A tryptophan on a helix of the flagellar protein FliT, from Burkholderiaceae, is the landmark of the site this nanobody is modelled against. The site also includes hydrophobic side chains, a helix face bearing glutamine and acidic residues, and a stretch near the target's C terminus. All structures and outcomes here are computed predictions, and none has been measured.

Target sequence: MNLKAEYFARYEALAAVSGRMLSAARGADWSALPELQDEFLRLVHGLKEADPGVALDESDLGRKLGLIRRILADDAAIRDLASPEVARLSALFEARRSTKVLTDLYRARG

Starting nanobody: DVQLQASGGGSVQAGGSLRLSCVASQNILDFFTLGWYRQVPGSQRERVALIHENKTYYAGSVEGRFTISRDNAKNSIYLQMNNLKPEDSAVYYCRATTYEPYWGQGTQVTVSS

Co-folded model of the target and the binder:
């Protein structure tokens, strides 16, 4: 069993679910978001127990960060779609709040 | 942290009405969706109603009887429940959805025949 491959498969799954959330928001299918959000959180919890089995090299860390950045970009896009008036005001003042789970994911090693 | 406070439950006879309220500790415009769920002992929580801006979605079992609404100025959502039936008896939870779910503590609704 390749622990590093499984470790990155979990990050890919997170990014995939995040992309599905964005697709739902773009299609105005807001009723789908609660279940997708539940799936995302379950994957985050599973990731806390993941172990790559070896130290991550520079290429690995870049790949991981790229996947997390995609998720953060998806979150920003969904927020803009969810409240267009708030998005316009936020852009003028650069006043944004990230959810705790995304902040933890960006900073976290679990 | 986001806190949600649900209230308005109680006991009522079948055919009666109740209005649930849920107040958020932050601006409800920051959430993707807001909704109400319910749970009877021994079962999973089930979605009752969902709202995004002015669009609403209902479970078939409550459509036509329940109305979800929101008041952005009060950071609140509501569930108006009319023509209540014994099978509507449950603990009702409000939920706010972002990438992280926030749940209210629940409010008991009991409908007697």
């Amino acid at each position: 069993m390749n622990l590093k491959a499984e470790y990155f498969a979990r990050y890919e799954a997170l990014a995939a679910v995040s992309g599905r959330m964005l697709s739902a928001a773009r299609g105005a299918d807001w009723s789908a978001l609660p279940e997708l959000q539940d799936e995302f959180l379950r994957l985050v919890h599973g990731l806390k127990e993941a172990d790559p089995g070896v130290a991550l090299d520079e290429s690995d860390l870049g790949r991981k960060l790229g996947l997390i950045r995609r998720i953060l970009a998806d979150d920003a896009a969904i927020r803009d779609l969810a409240s267009p008036e708030v998005a316009r005001l936020s852009a003028l003042f650069e006043a944004r709040r990230s959810t705790k789970v995304l902040t933890d994911l960006y900073r976290a090693r679990g | 942290d986001v806190q949600l406070q649900a209230s308005g439950g109680g006991s009522v006879q079948a055919g009666g009405s109740l209005r649930l309220s849920c107040v958020a500790s932050q601006n409800i415009l920051d959430f993707f969706t807001l909704g109400w769920y319910r749970q009877v002992p021994g079962s999973q929580r089930e979605r009752v109603a969902l709202i995004h801006e002015n669009k609403t979605y209902y479970a078939g079992s409550v459509e036509g009887r329940f109305t979800i609404s929101r008041d952005n100025a009060k950071n609140s959502i509501y569930l108006q429940m009319n023509n209540l039936k014994p099978e509507d008896s449950a603990v009702y939870y409000c939920r706010a959805t972002t990438y992280e779910p926030y749940w209210g503590q629940g409010t008991q609704v009991t409908v007697s025949s």

Numbering runs sequentially along each chain and follows no antibody scheme. At the start, the binder's CDR1 and CDR2 gather around target W30, while CDR3 runs past target Q37 toward F40 and L102. Each round makes one or two swaps in the baseline, the best design so far, and is compared with it.

## Round 1: Y102V

Y102V in CDR3 is predicted to destabilize the complex greatly. The tyrosine only grazes target T99, yet with valine the binder cannot be placed reliably. So light a contact does not explain the loss, and the swap is dropped.

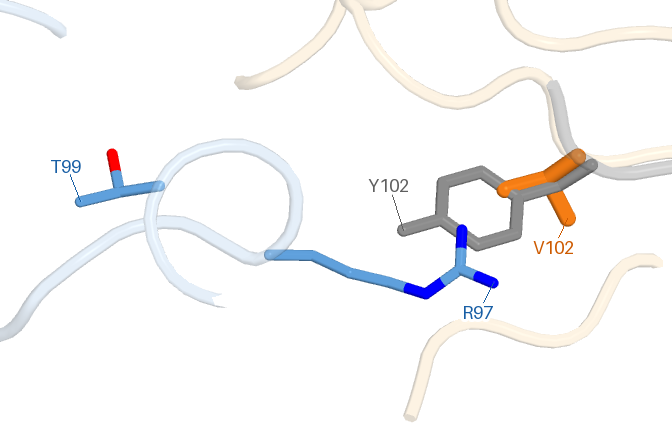
Y102V beside target R97 and T99, with the old side chain gray, the new one orange and target residues blue. Only one of the repeated predictions is pictured each time, with dashes for its possible hydrogen bonds; the text follows the consensus of the predictions, so the two can differ.

## Round 2: L50E

With L50E in CDR2, predicted binding is much weaker. Leucine rests against target S31 and P34, whereas the glutamate variant has no dependable bound arrangement. Covering a charge with proline's nonpolar ring is probably costly. The baseline keeps L50.

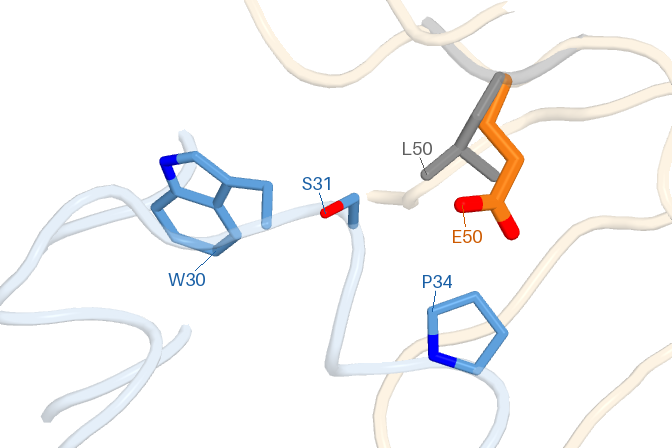
L50E laid onto the baseline pose, near target W30, S31 and P34.

## Round 3: F32W and T97V

Together, F32W in CDR1 and T97V in CDR3 are predicted to stabilize the complex. Tryptophan keeps phenylalanine's contacts with target M21, L33 and I78, and touches W30 in place of R79. Valine replaces threonine's hydroxyl with a methyl and adds target L33 and P34 to the existing Q37 contact. Both plausibly improve the cover of this hydrophobic patch, though this round cannot divide the credit. The pair enters the baseline.

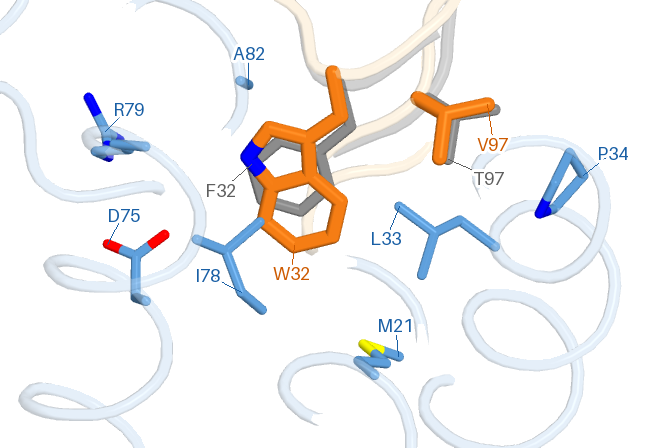
F32W and T97V among target M21, L33, P34, I78 and R79.

## Round 4: Y99V

The CDR3 swap Y99V makes predicted binding far weaker. Tyrosine hydrogen-bonds to target S18 and lies against M21, F40, I71, D75 and L102. With valine, no convincing complex forms, perhaps because a short side chain branched next to the backbone cannot reach into this pocket. The baseline is unchanged.

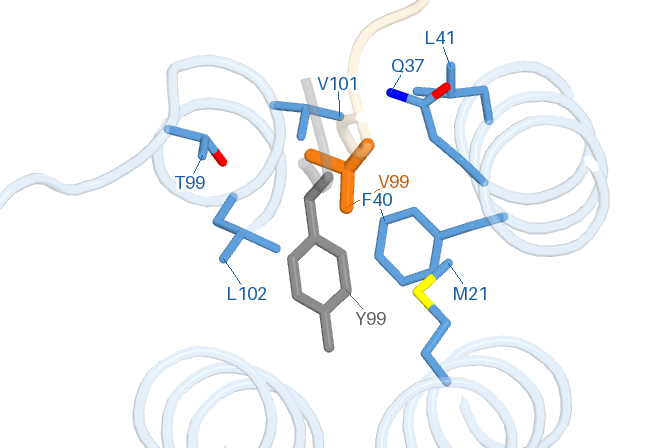
Y99V overlaid on the baseline pose, with target M21, Q37, F40 and L102.

## Round 5: E100V

E100V, also in CDR3, is predicted to destabilize the complex severely. Glutamate touches target T99 and hydrogen-bonds to the backbone of target V101, while its own backbone bonds to target Q37. The variant's placement is uncertain, possibly because valine's side chain offers no partner for backbone polar groups. The swap is discarded.

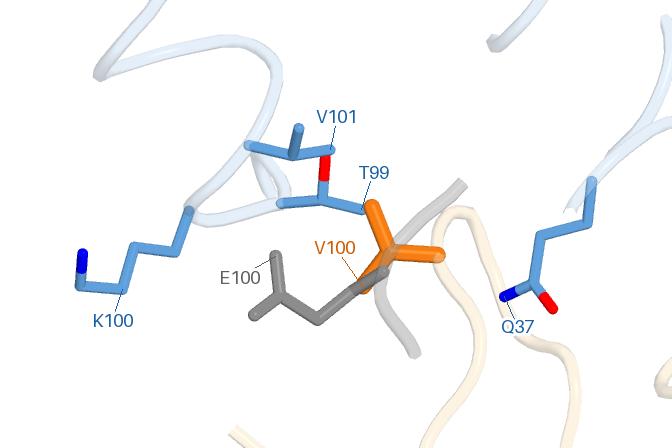
E100V superimposed on the baseline pose, beside target Q37, T99, K100 and V101.

## Round 6: E100F and P101V

Predicted binding is much weaker when CDR3 takes E100F and P101V. In the baseline, glutamate bonds to target Q37 and V101, and proline leans on target L41. The variant gives no trustworthy pose. Losing a polar side chain, losing proline's stiffness, or both could be responsible, and neither swap is kept.

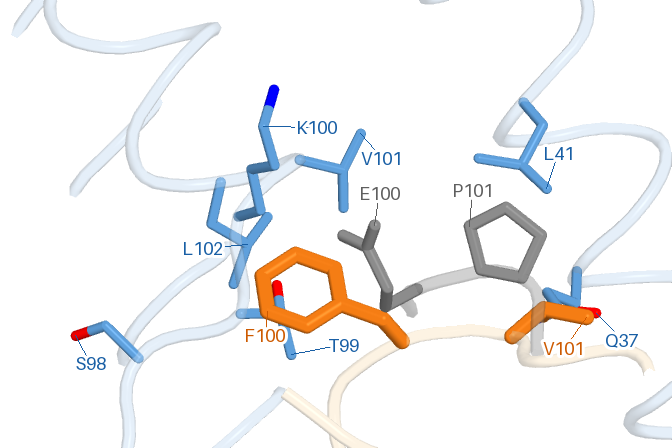
E100F and P101V laid onto the baseline pose, near target Q37, L41 and S98 through L102.

## Round 7: W32F and R95S

Combining W32F in CDR1 with R95S in CDR3 is predicted to destabilize the complex greatly. Binder W32 sits in the patch around target M21 and I78. Binder R95 hydrogen-bonds to target Q37 and the P34 backbone, and forms a salt bridge with D38. The variant cannot be positioned with confidence and is dropped. Since the starting design binds with F32 in the model, the missing arginine is the likelier cause, although it is not tested alone.

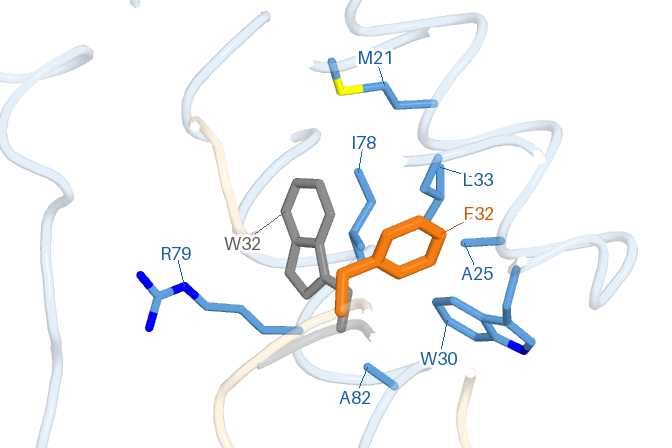
W32F overlaid on the baseline pose, among target M21, W30, L33 and I78.

## Round 8: L29Q and D30P

The CDR1 swaps L29Q and D30P leave predicted binding far weaker. Leucine contacts target V86, and aspartate forms a salt bridge with target R97. The swaps make one position polar and remove the other's charge, and proline may also distort the loop. No reliable structure shows which matters most. The baseline stands.

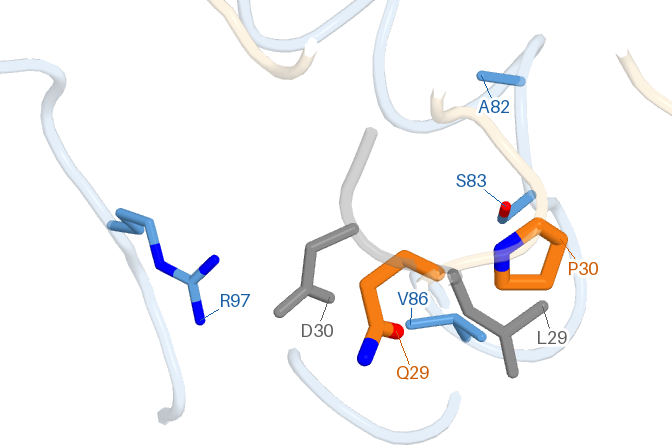
L29Q and D30P placed on the baseline pose, with target A82, S83, V86 and R97.

## Round 9: Y99K and P101S

With Y99K and P101S in CDR3, predicted binding is about the same. Lysine retains most of tyrosine's contacts, including the bond to target S18, and hydrogen-bonds to the target I71 backbone. Its long carbon chain may stand in for the ring. Serine gives up proline's contact with target L41 and only brushes Q37. Binder D30 and V97 also lose packing against target R97 and L33, respectively. Gains and losses may cancel, and the pair is not adopted.

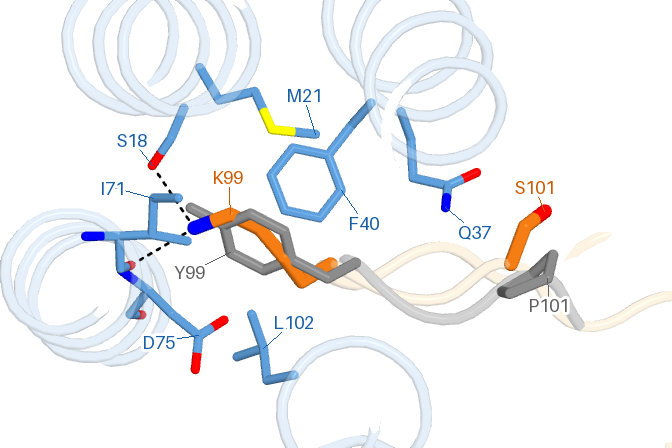
Y99K and P101S with target S18, Q37, F40, I71 and D75.

## Round 10: E53L and P101W

E53L in CDR2, paired with P101W in CDR3, is predicted to destabilize the complex sharply. Glutamate only skims target A82 and P84, while proline sits against target L41. The variant finds no dependable placement. Tryptophan may be too bulky there, but the effects cannot be separated, and both swaps are set aside.

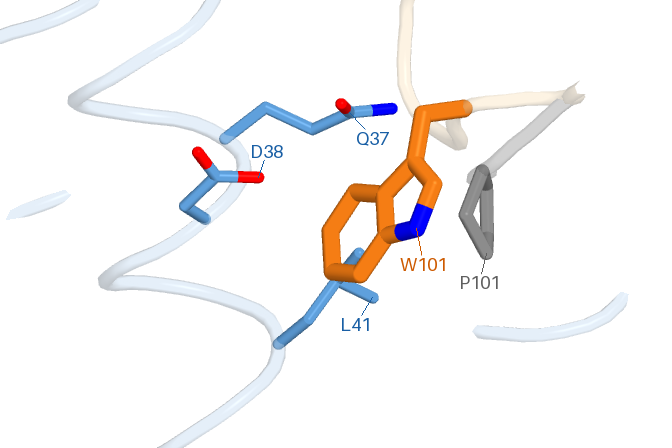
P101W superimposed on the baseline pose, beside target Q37, D38 and L41.

## Round 11: T33V and E100D

Predicted binding is stronger with T33V in CDR1 and E100D in CDR3. Valine keeps threonine's contact with target W30 and adds target L33, as suits a nonpolar group of similar size. Aspartate preserves glutamate's interactions, gains a hydrogen bond to the target K100 backbone, and nestles against K100 and V101. Either swap could account for the gain, and both join the baseline.

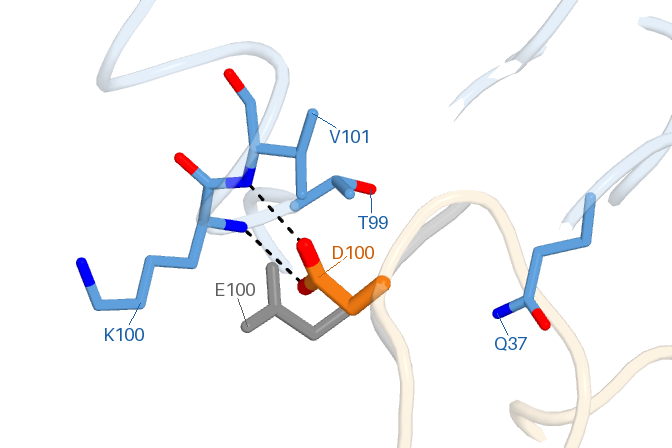
E100D beside target Q37, T99, K100 and V101.

## Round 12: L50G and D100E

L50G in CDR2 and D100E in CDR3 are together predicted to destabilize the complex. Glycine has no side chain to replace leucine against target S31 and P34. Glutamate loses target T99 but still bonds to the K100 and V101 backbone, so those bonds do not require aspartate. Binder W32 picks up target R79. The lost leucine packing is a plausible cause, though it is not isolated. The baseline keeps L50 and D100.

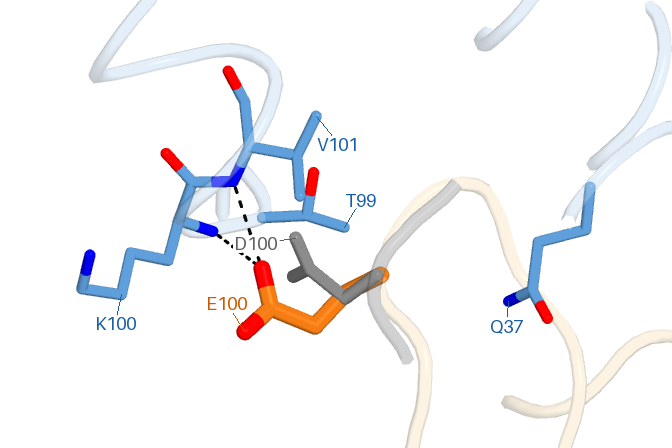
D100E with target Q37, T99, K100 and V101.

## Round 13: V33L and K55G

Making V33L in CDR1 and K55G in CDR2 gives weaker predicted binding. The new leucine still touches target L33 but loses target W30, and glycine removes a faint contact with target A28. Binder W32 also loses target W30, while binder H52 loses its hydrogen bond to that tryptophan and its contact with target A82. The larger leucine may push this cluster apart, although the glycine could contribute. Neither swap is retained.

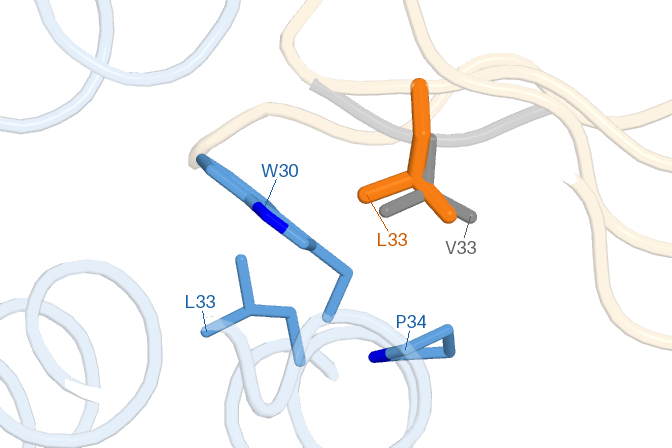
Binder swap V33L next to target W30, L33 and P34.

## Round 14: Y57H

Y57H in CDR2 leaves predicted binding essentially unchanged. Histidine lies against target S31 as tyrosine does, which suggests that a smaller ring suffices for this contact. The baseline retains Y57.

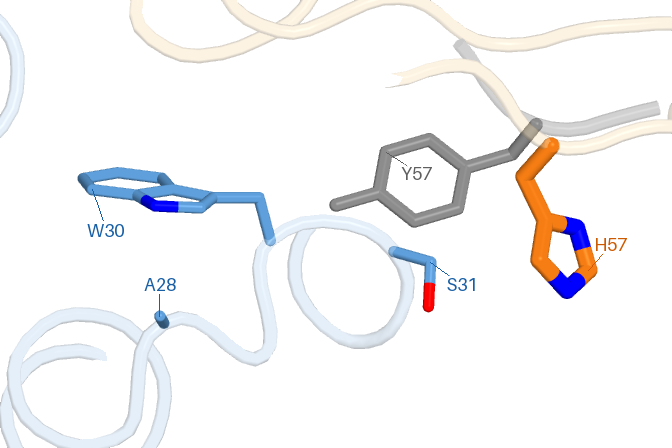
Y57H near target A28, W30 and S31.

## Round 15: Y57E

Y57E is predicted neither to stabilize nor to destabilize the complex appreciably. Glutamate exchanges the ring's packing against target S31 for a hydrogen bond to the same serine, apparently an even trade. Tyrosine stays in the baseline.

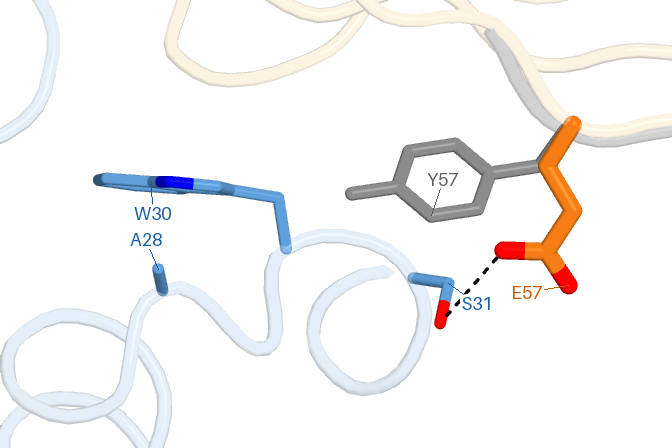
Y57E alongside target A28, W30 and S31.

## Round 16: V97T

The CDR3 reversion V97T weakens predicted binding. Valine touches target L33, P34 and Q37, whereas threonine holds only P34. The backbone hydrogen bonds from binder T98 and D100 to target Q37 also disappear. This single swap shows that valine contributes in its own right, probably by seating the loop against the helix, and V97 is kept.

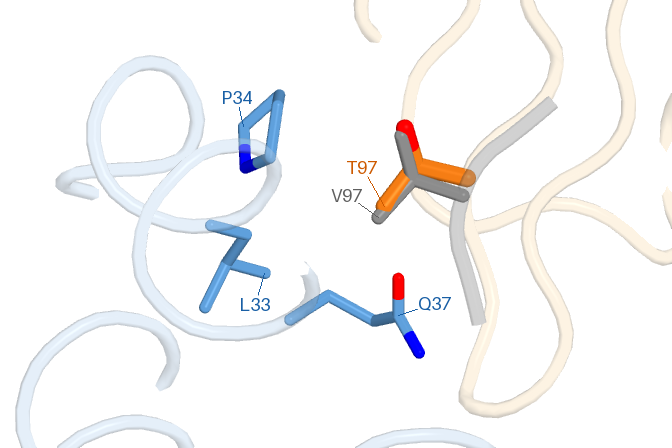
V97T against target L33, P34 and Q37.

## Round 17: Y99L

Y99L in CDR3 is predicted to stabilize the complex. Leucine keeps target F40, D75 and L102 but gives up S18, M21 and I71. Elsewhere, binder framework residue R47 gains a salt bridge with target E35, and binder W32 loses contact with target W30. The local contacts alone do not explain the gain. Leucine may reach far enough into the pocket while letting the binder settle differently. L99 becomes part of the baseline.

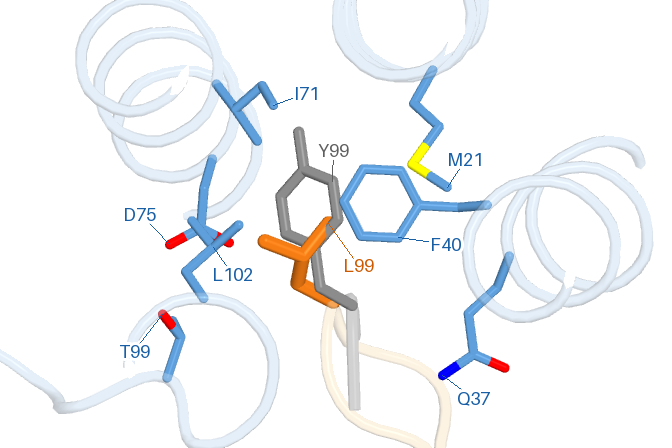
Y99L among target M21, F40, I71, D75 and L102.

## Round 18: Y57G and L99V

With Y57G in CDR2 and L99V in CDR3, predicted binding is far weaker. In the baseline, tyrosine meets target S31 and leucine meets target F40, D75 and L102. The variant has no credible bound pose. Valine at binder position 99 had a similar effect alone in round 4, making it the main suspect, though glycine may add to the loss. Both swaps are dropped.

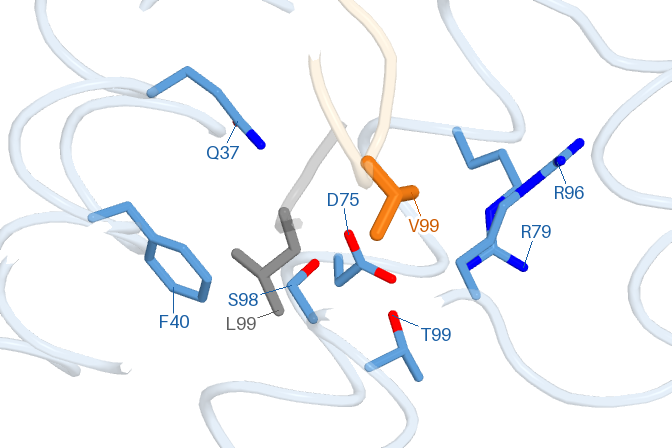
L99V with target Q37, F40, D75 and T99.

## Round 19: E53K

E53K in CDR2 is predicted to destabilize the complex greatly. Glutamate makes only glancing contact with target A82 and P84, yet the lysine variant cannot be placed reliably. Charge reversal may matter, but the contacts do not account for the result. The baseline keeps E53.

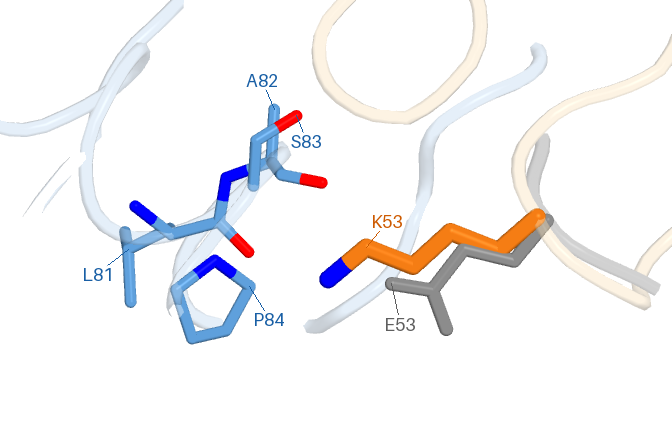
E53K laid onto the baseline pose, near target L81, A82, S83 and P84.

## The resulting design

The best design is the baseline from round 17, carrying F32W, T33V, T97V, Y99L and E100D. Its predicted binding is much stronger than that of the starting nanobody, and its interface is modelled with confidence.

Final nanobody: DVQLQASGGGSVQAGGSLRLSCVASQNILDFWVLGWYRQVPGSQRERVALIHENKTYYAGSVEGRFTISRDNAKNSIYLQMNNLKPEDSAVYYCRAVTLDPYWGQGTQVTVSS

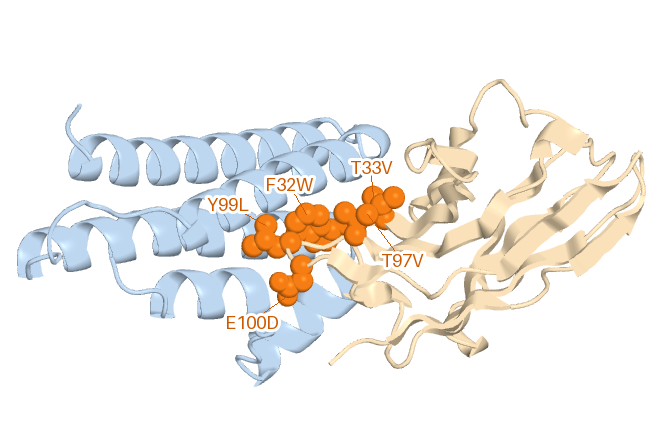
The whole final complex, with the target pale blue, the binder pale orange and side chains that differ from the start as orange spheres.

## What this target wants

The predictions favor well-fitted nonpolar side chains over target M21, W30, L33, P34 and I78. The binder supplies W32, V33, L50 and V97, with H52 hydrogen-bonding to target W30. Valine is favored over threonine at binder position 97 on its own, whereas the support for W32 and V33 comes from paired swaps. Binder position 99 appears to need enough length to reach target F40, D75 and L102. Leucine does best there, tyrosine serves, and lysine is tolerated alongside P101S.

Around this core, the predictions favor specific polar partners. Binder R95 engages target Q37 and D38, binder R47 pairs with target E35, and an acidic residue at binder position 100 meets the backbone of target K100 and V101. Binder position 57 is more permissive, accepting tyrosine, histidine or glutamate.

The predictions argue against valine at binder positions 99 or 100 and glutamate at 50. Evidence from pairs also cautions against removing R95, shrinking L50, enlarging V33, changing L29 and D30 together, or replacing P101 with valine or tryptophan. Light contact does not make a position free to change: binder E53 and Y102 hardly meet the target, yet E53K and Y102V each make predicted binding far weaker.